# A minibinder against an Archangium nucleotidyltransferase

An isoleucine set in a surface loop is the landmark of this site on a DUF6036 family nucleotidyltransferase from Archangium. The structures and binding effects described here are inferred by computation rather than observed.

Target sequence: MREHDATLLEQFLRAVDDELETAQEIIIIGGAALSIAYRNSYATRDIDLWSNPSPAFWAACQRARARLQLDVPVSPAGVAQAPQDFESRLLRVEHLGLKQLTVWVPERHDLALMKTVRGAANDLEAIREMHEEAPLVLETLIARFHETDVIGSRGMFRLAFLEVVALLFGEPVAQQAAAGL

Starting binder, 71 residues: HLSERQIYILIAEYILFGVLGIPEERIFNVKIRLEVDEDGNEYFYVKWDEYDDDGNKLEPKETKKYIKKNQ

Structure prediction before any mutation:
């Protein structure tokens, strides 16, 4: 049985929860979301947050790090590009037994679009594994693509998205989809 | 009725395209967040990937834009 970075991140989140005196909500994105919520083999030691939580949350993180003797970097992503209204599709992480802290993650199609913007080789591999674990639906991905506002090059985003479609569904499907993008 | 996200997007576009003058087609993978320094001064931290005229990816770039206070 593997003792993975997911177990480490979960231990850290429980420790943060223990240090909180008031209810706090966070949205975890990126590789940590994959590890914690989607049983993905993606290894990460970092927690990326969609938005900047309260000073109380940051203080709890600092105390959790000190108590566990762990260096788990936690960073607000600030405003990153995501599909419109992805917040309405957030999934609550229930298996951690948290009392004060509520952990949300993006629905898997929204998360795939977020990783598409970054487009690194490990992002593509993570998307492929997501699809193998629970198939992504092409029509939903296309809808989320159209709902994603990017800062900068829309053309670069289109090419990145078509690479993802080719990866998941094959080159002929990507060529067919390109006409509507 | 702009959301907080929409406001931050406009600020990132202002900093990148307006202040820094970088062509829109050369920018990808933009992030922006509000940070506070040791003295309590707020600034926008902006990070992005940039491409040159030949399409080569440059090293990721970042900048800080301090918020001016009207007095």
């Amino acid at each position: 049985m593997r003792e993975h970075d997911a177990t480490l991140l979960e231990q850290f989140l429980r420790a943060v929860d223990d240090e909180l005196e008031t209810a706090q909500e966070i949205i975890i994105i990126g590789g940590a979301a994959l590890s914690i919520a989607y049983r993905n083999s993606y290894a990460t030691r970092d927690i990326d947050l969609w938005s900047n939580p309260s000073p109380a949350f940051w203080a709890a993180c600092q105390r959790a790090r000190a108590r566990l003797q762990l260096d788990v970097p936690v960073s607000p992503a600030g405003v990153a590009q995501a599909p419109q209204d992805f917040e309405s599709r957030l999934l609550r992480v229930e298996h951690l037994g948290l009392k004060q802290l509520t952990v949300w993650v993006p629905e898997r199609h929204d998360l795939a679009l977020m990783k598409t913007v970054r487009g690194a080789a490990n992002d593509l591999e993570a998307i492929r594994e997501m699809h193998e674990e629970a198939p992504l639906v092409l029509e939903t991905l296309i809808a989320r693509f159209h709902e994603t506002d990017v800062i900068g090059s829309r053309g670069m985003f289109r090419l990145a998205f078509l690479e993802v479609v080719a990866l998941l569904f094959g080159e002929p499907v990507a060529q067919q989809a390109a006409a509507g993008l | 009725h702009l959301s907080e996200r929409q406001i931050y997007i406009l600020i990132a576009e202002y900093i990148l395209f307006g202040v820094l003058g970088i062509p829109e087609e050369r920018i990808f993978n933009v992030k922006i967040r509000l940070e506070v320094d040791e003295d309590g001064n707020e600034y926008f931290y902006v990070k992005w990937d940039e491409y040159d005229d030949d399409g080569n990816k440059l090293e990721p770039k970042e900048t800080k834009k301090y918020i001016k206070k009207n007095q």

That isoleucine, target Ile151, meets the binder's first helix and the loop after it. The same binder loop reaches target Val117, Met156 and Phe157, while the binder's first strand pairs with the target backbone at Val79. Each round alters the template, meaning the best binder so far.

## Round 1

Calculations indicate that Arg5 to Lys, in the first helix, is roughly neutral toward complex formation. Both side chains lie against target Trp50 and Val79. Arginine hydrogen-bonds to the target backbone at Ala82, lysine at Trp50 and Gly78, so either long cation seems to serve. The template keeps arginine.

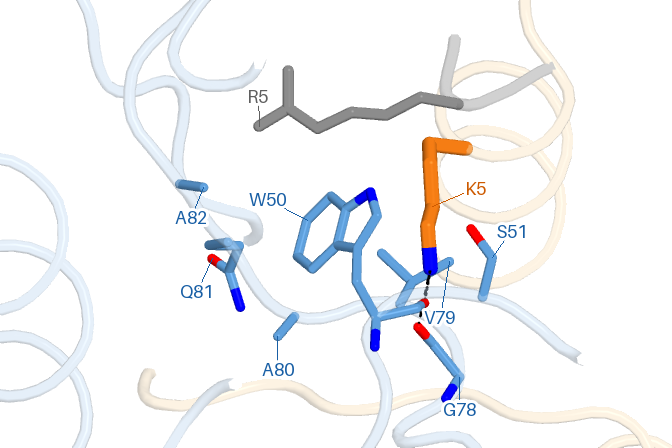
Arg5 to Lys near target Trp50, Gly78, Val79 and Ala82, with the old side chain gray, the new one orange and target residues blue. The close-ups each come from a single predicted structure, whose polar contacts are dashed; the text goes by what most predictions agree on, which may be fewer bonds.

## Round 2

With Glu13 to Phe introduced in the same helix, predicted affinity falls. Glutamate only grazes target Ile151, and the variant cannot be placed reliably. A rigid ring may fit poorly here, even beside a nonpolar partner. Glutamate stays.

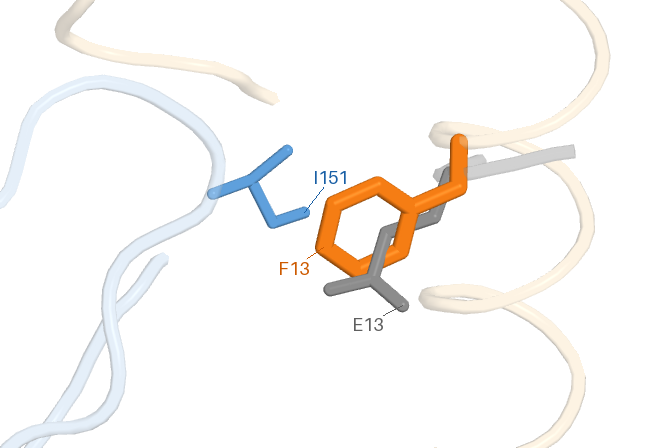
Glu13 to Phe beside target Ile151.

## Round 3

For the loop variant Val30 to Thr, binding is expected to stay about level. Threonine preserves the packing on target Ile151, which binder Ala12 now joins, but the backbone hydrogen bond to target Gln81 disappears. Its valine-like shape probably explains the tolerance. Valine is retained.

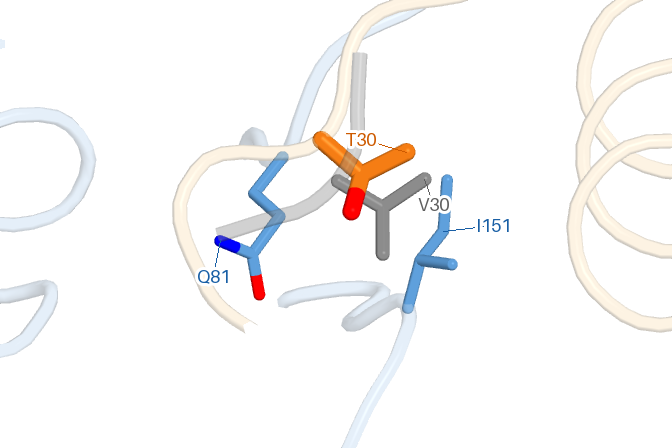
Val30 to Thr with target Gln81 and Ile151.

## Round 4

Following Glu25 to Asp, also in the loop, the target is predicted to be bound about as well as before. Either acid merely brushes target Ser153, so shortening it plausibly costs little. The template is unchanged.

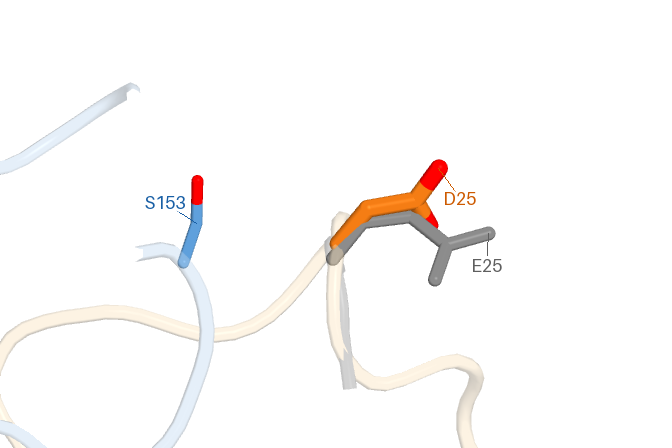
Glu25 to Asp near target Ser153.

## Round 5

Calculations indicate that Lys31 to Leu, in the first strand, favors complex formation. Lysine skims target Ala77, Val79 and Ala80, whereas leucine rests on Gly78. Glycine leaves the backbone exposed, and a nonpolar side chain may cover this uncharged patch more effectively. Binder Asn29 also gains contact with target Val117, but it does so in neutral rounds 1 and 4 too. Leu31 enters the template.

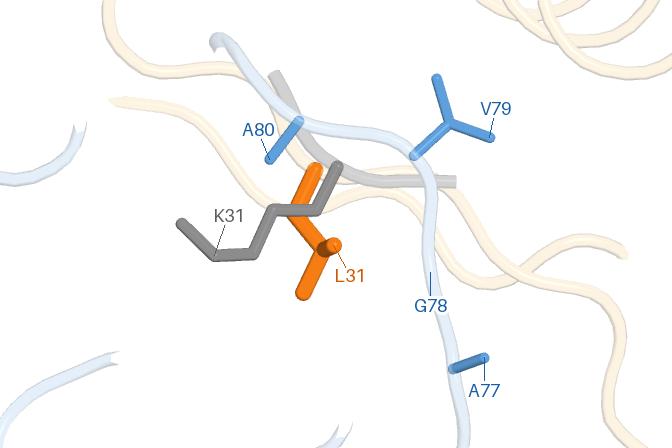
Lys31 to Leu along target residues Ala77 to Ala80.

## Round 6

With Ile32 to Leu introduced in that strand, modelled affinity drops. Both isomers pack on target Val79 and form a backbone hydrogen bond with it. Elsewhere, binder Tyr8 gains target Gly78 and binder Asn29 loses target Val117. These shifts offer no clear explanation, although isoleucine's beta branch generally suits strands better. Isoleucine stays.

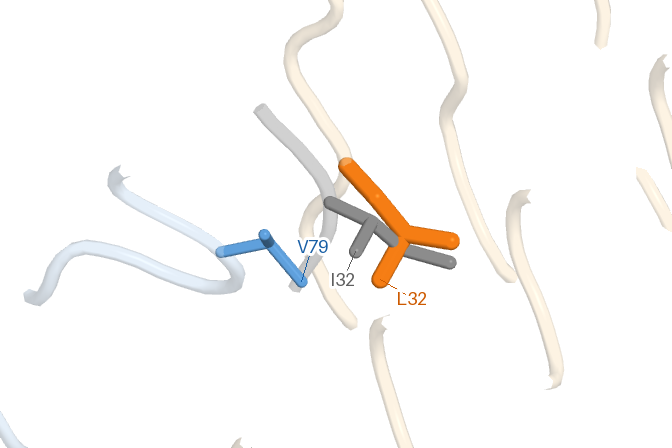
Ile32 to Leu against target Val79.

## Round 7

When Leu31 to Gln, Arg33 to Tyr and Tyr51 to Arg are combined, binding is expected to decrease sharply. In the template, strand residue Leu31 covers target Gly78, its neighbor Arg33 lies on target Pro76 and Ala77, and loop residue Tyr51 meets target Met156. The variant has no dependable pose. Polar groups may disrupt these nonpolar contacts, but no single substitution can be blamed, and none is kept.

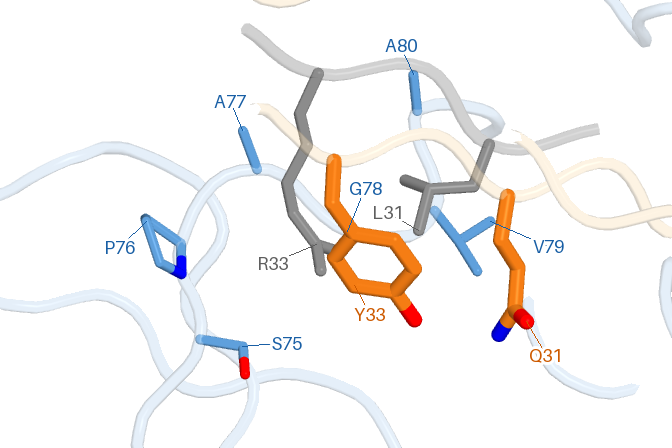
Arg33 to Tyr and Leu31 to Gln along target residues Ser75 to Ala80.

## Round 8

Following Val30 to Ile, the target is predicted to be bound far less well. Valine sits against target Ile151, and with isoleucine the binder's placement becomes uncertain. Since threonine is tolerated, the space may simply be too tight for an extra carbon. Valine remains.

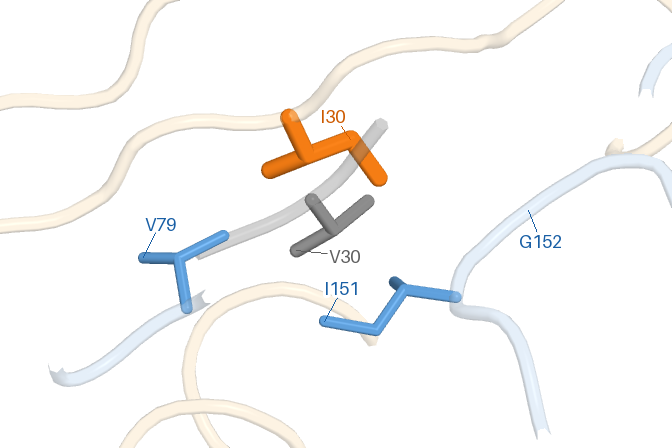
Val30 to Ile among target Val79, Ile151 and Gly152.

## Round 9

Calculations indicate that Glu25 to Val, Ile32 to Asn and Arg33 to Glu together strongly disfavor complex formation. Glu25 has only glancing contact with target Ser153 and Met156, while Ile32 and Arg33 hold the strand against target Val79, Pro76 and Ala77. No reliable pose emerges. Losing the strand's nonpolar packing is a plausible cause, though the effects cannot be separated. All three are discarded.

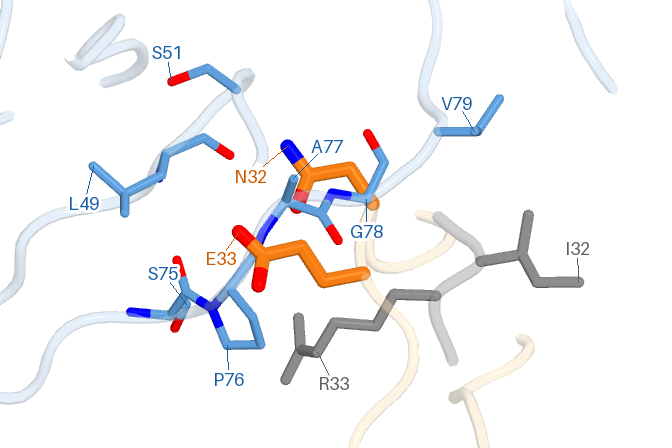
Arg33 to Glu and Ile32 to Asn, laid onto the template's pose, near target Pro76, Ala77, Gly78 and Val79.

## Round 10

With Glu24 to Asp introduced in the loop, predicted affinity declines. Aspartate still touches target Gly152 and adds a backbone hydrogen bond with Ser153. However, binder Phe28, Ile32 and Arg33 lose their packing on target Ala160, Val79 and Pro76, respectively, while binder Leu31 gains target Ala77. The shorter acid may shift how the whole binder sits. Glutamate stays.

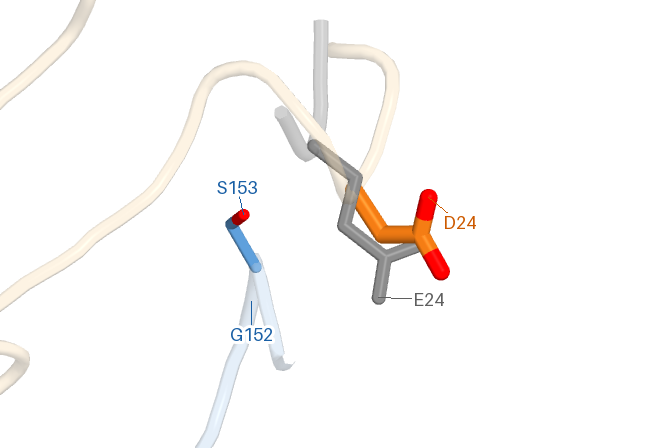
Glu24 to Asp beside target Gly152 and Ser153.

## Round 11

For the Val30 to Asp variant, binding is expected to weaken greatly. Valine's contact with target Ile151 gives way to an unresolved pose. Burying a carboxylate against hydrocarbon carries a steep desolvation cost, which suggests that charge matters here as well as size. The template keeps valine.

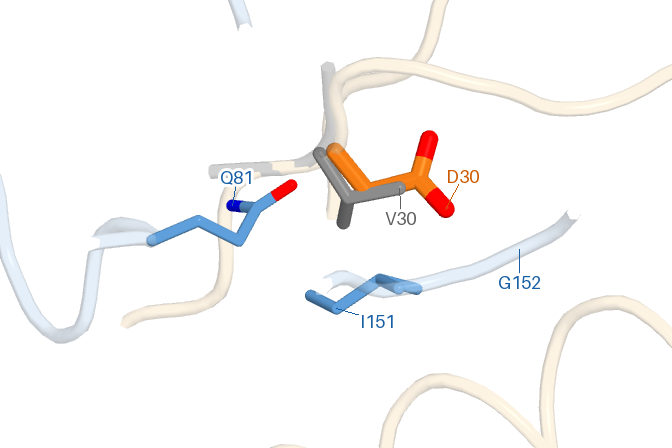
Val30 to Asp with target Gln81, Ile151 and Gly152.

## Round 12

Following Lys57 to Arg, in a later loop, the target is predicted to be bound less well. Lysine scarcely reaches target Arg118 and Gly119, whereas arginine hydrogen-bonds to the Arg118 backbone. Meanwhile, binder Phe28 loses target Ala160 and binder Ile32 loses its packing on target Val79. The peripheral bond may come at the expense of fit elsewhere. Lysine is retained.

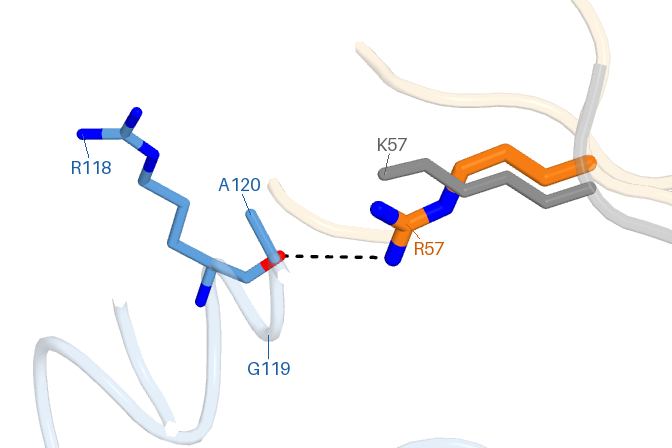
Lys57 to Arg near target Arg118, Gly119 and Ala120.

## Round 13

Calculations indicate that Phe17 to Leu, in the first helix, disfavors complex formation. In this template phenylalanine only just reaches target Gly152, and leucine makes no persistent target contact. So small a change hardly explains the outcome; the ring may help support the binder's own fold. Phenylalanine stays.

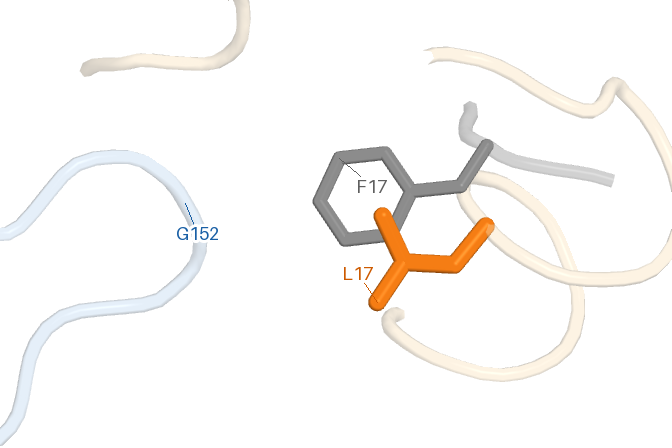
Phe17 to Leu near target Gly152.

## Round 14

With Phe28 to Leu introduced in the loop, predicted affinity rises. Both residues pack on target Val117, Met156 and Phe157, but leucine exchanges target Ala160 for Val150. The smaller, branched side chain may settle into this hydrophobic patch more comfortably than a flat ring. Leu28 joins Leu31 in the template.

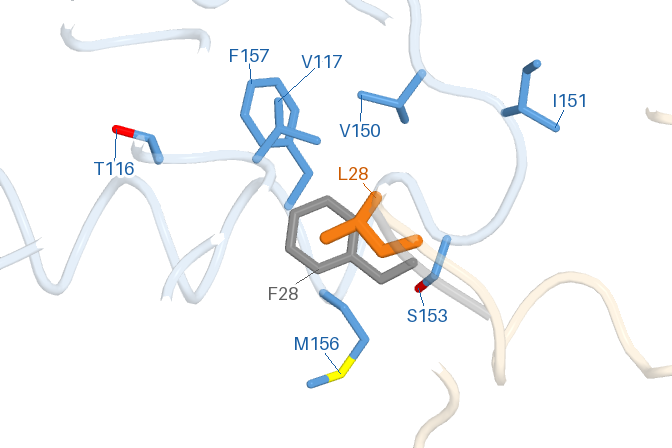
Phe28 to Leu among target Val117, Val150, Met156 and Phe157.

## Round 15

When Val30 to Ile is tried on the new template, binding is again expected to decrease steeply. Valine packs on target Ile151 and hydrogen-bonds through its backbone to Gln81, while the variant has no trustworthy placement. The apparent size limit persists with a smaller residue at binder position 28. Valine remains.

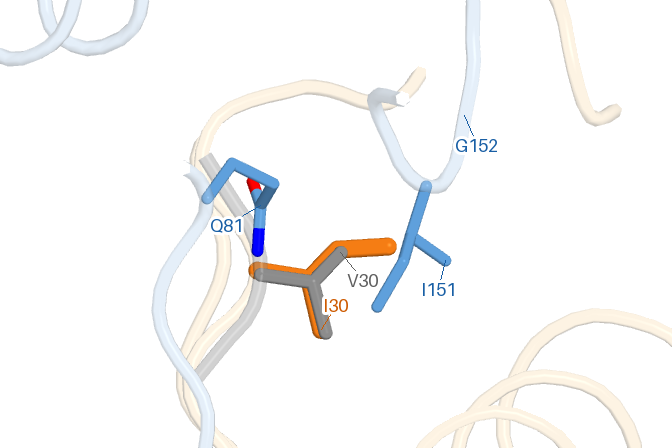
Val30 to Ile with target Gln81, Ile151 and Gly152.

## Round 16

Following Ile32 to Leu on this template, the target is predicted to be bound less well. Packing and backbone pairing with target Val79 survive. Binder Tyr8 and Ile9 gain target Gly78 and Val79, respectively, but binder Arg5, Leu31 and Arg33 lose Val79, Gly78 and Ala77. Moving the side-chain branch seems to disturb the neighboring fit. Isoleucine is kept.

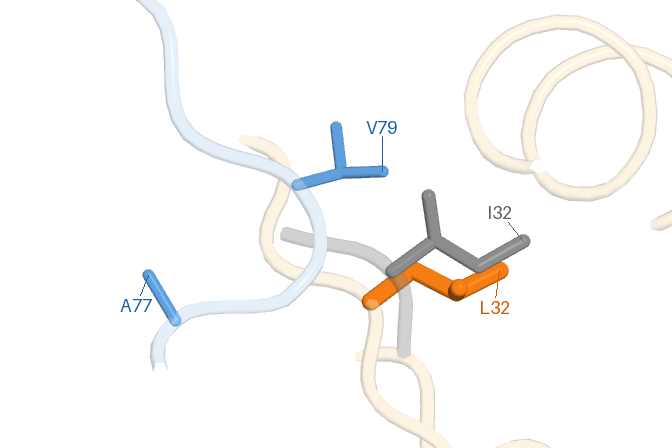
Ile32 to Leu near target Ala77 and Val79.

## Round 17

Calculations indicate that Glu13 to Lys, Ile27 to Phe and Tyr51 to Phe together favor complex formation. In the helix, Lys13 packs on target Ile151, which glutamate only grazes. In the loop, Phe27 adds Ile151 while preserving contact with target Gly152 and the backbone bond to Ser153. Phe51, like tyrosine, rests on target Met156. Binder Arg5 loses target Trp50, and binder Phe17 loses Ile151.

Lysine's flexible hydrocarbon stem and the new ring may enclose Ile151 more fully, but the credit belongs to the set. All three are carried forward.

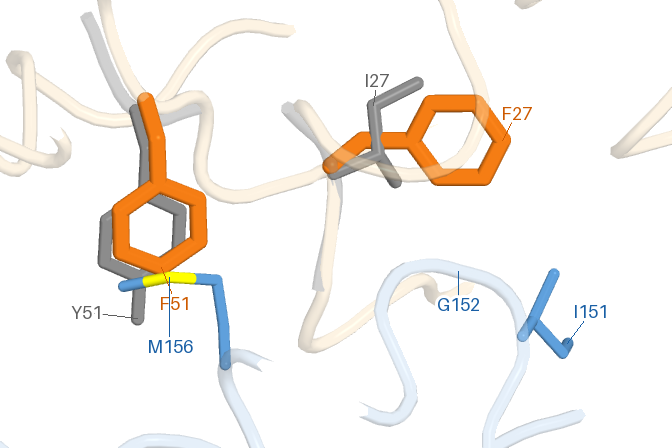
Ile27 to Phe and Tyr51 to Phe with target Ile151, Gly152 and Met156.

## The resulting design

The best design overall carries Lys13, Phe27, Leu28, Leu31 and Phe51. It is predicted to bind far better than the starting binder, with a confidently modelled interface.

Final sequence: HLSERQIYILIAKYILFGVLGIPEERFLNVLIRLEVDEDGNEYFYVKWDEFDDDGNKLEPKETKKYIKKNQ

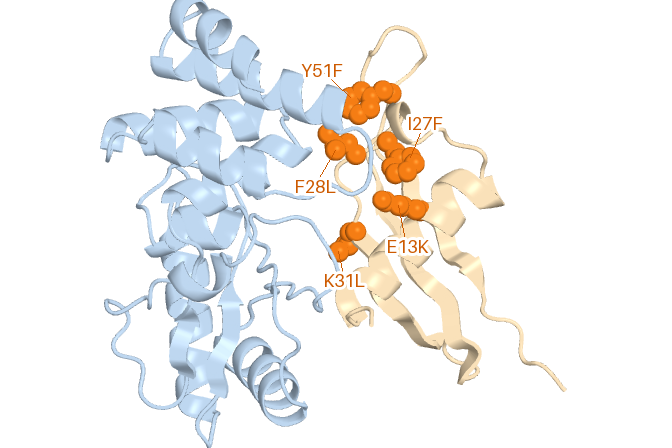
The final complex, with the target pale blue, the binder pale orange and side chains that differ from the start as orange spheres.

## What this target wants

The predictions favor nonpolar packing held in register by backbone hydrogen bonds to target Val79, Gln81 and Ser153. Around target Ile151, binder position 30 needs a small, uncharged side chain, valine or threonine, accompanied in the best design by Ile9, Lys13 and Phe27. Leucine is preferred at binder position 28 for the patch formed by target Val117, Val150, Met156 and Phe157, with Phe51 alongside.

Along target Pro76 to Val79, the favored strand carries Leu31, beta-branched Ile32 and Arg33. Binder position 5 accepts arginine or lysine, and position 25 either acid.

The predictions argue against isoleucine or aspartate at 30, leucine at 17 or 32, and phenylalanine at 13. They also disfavor Asp24 and Arg57, where an added hydrogen bond accompanies lost packing elsewhere.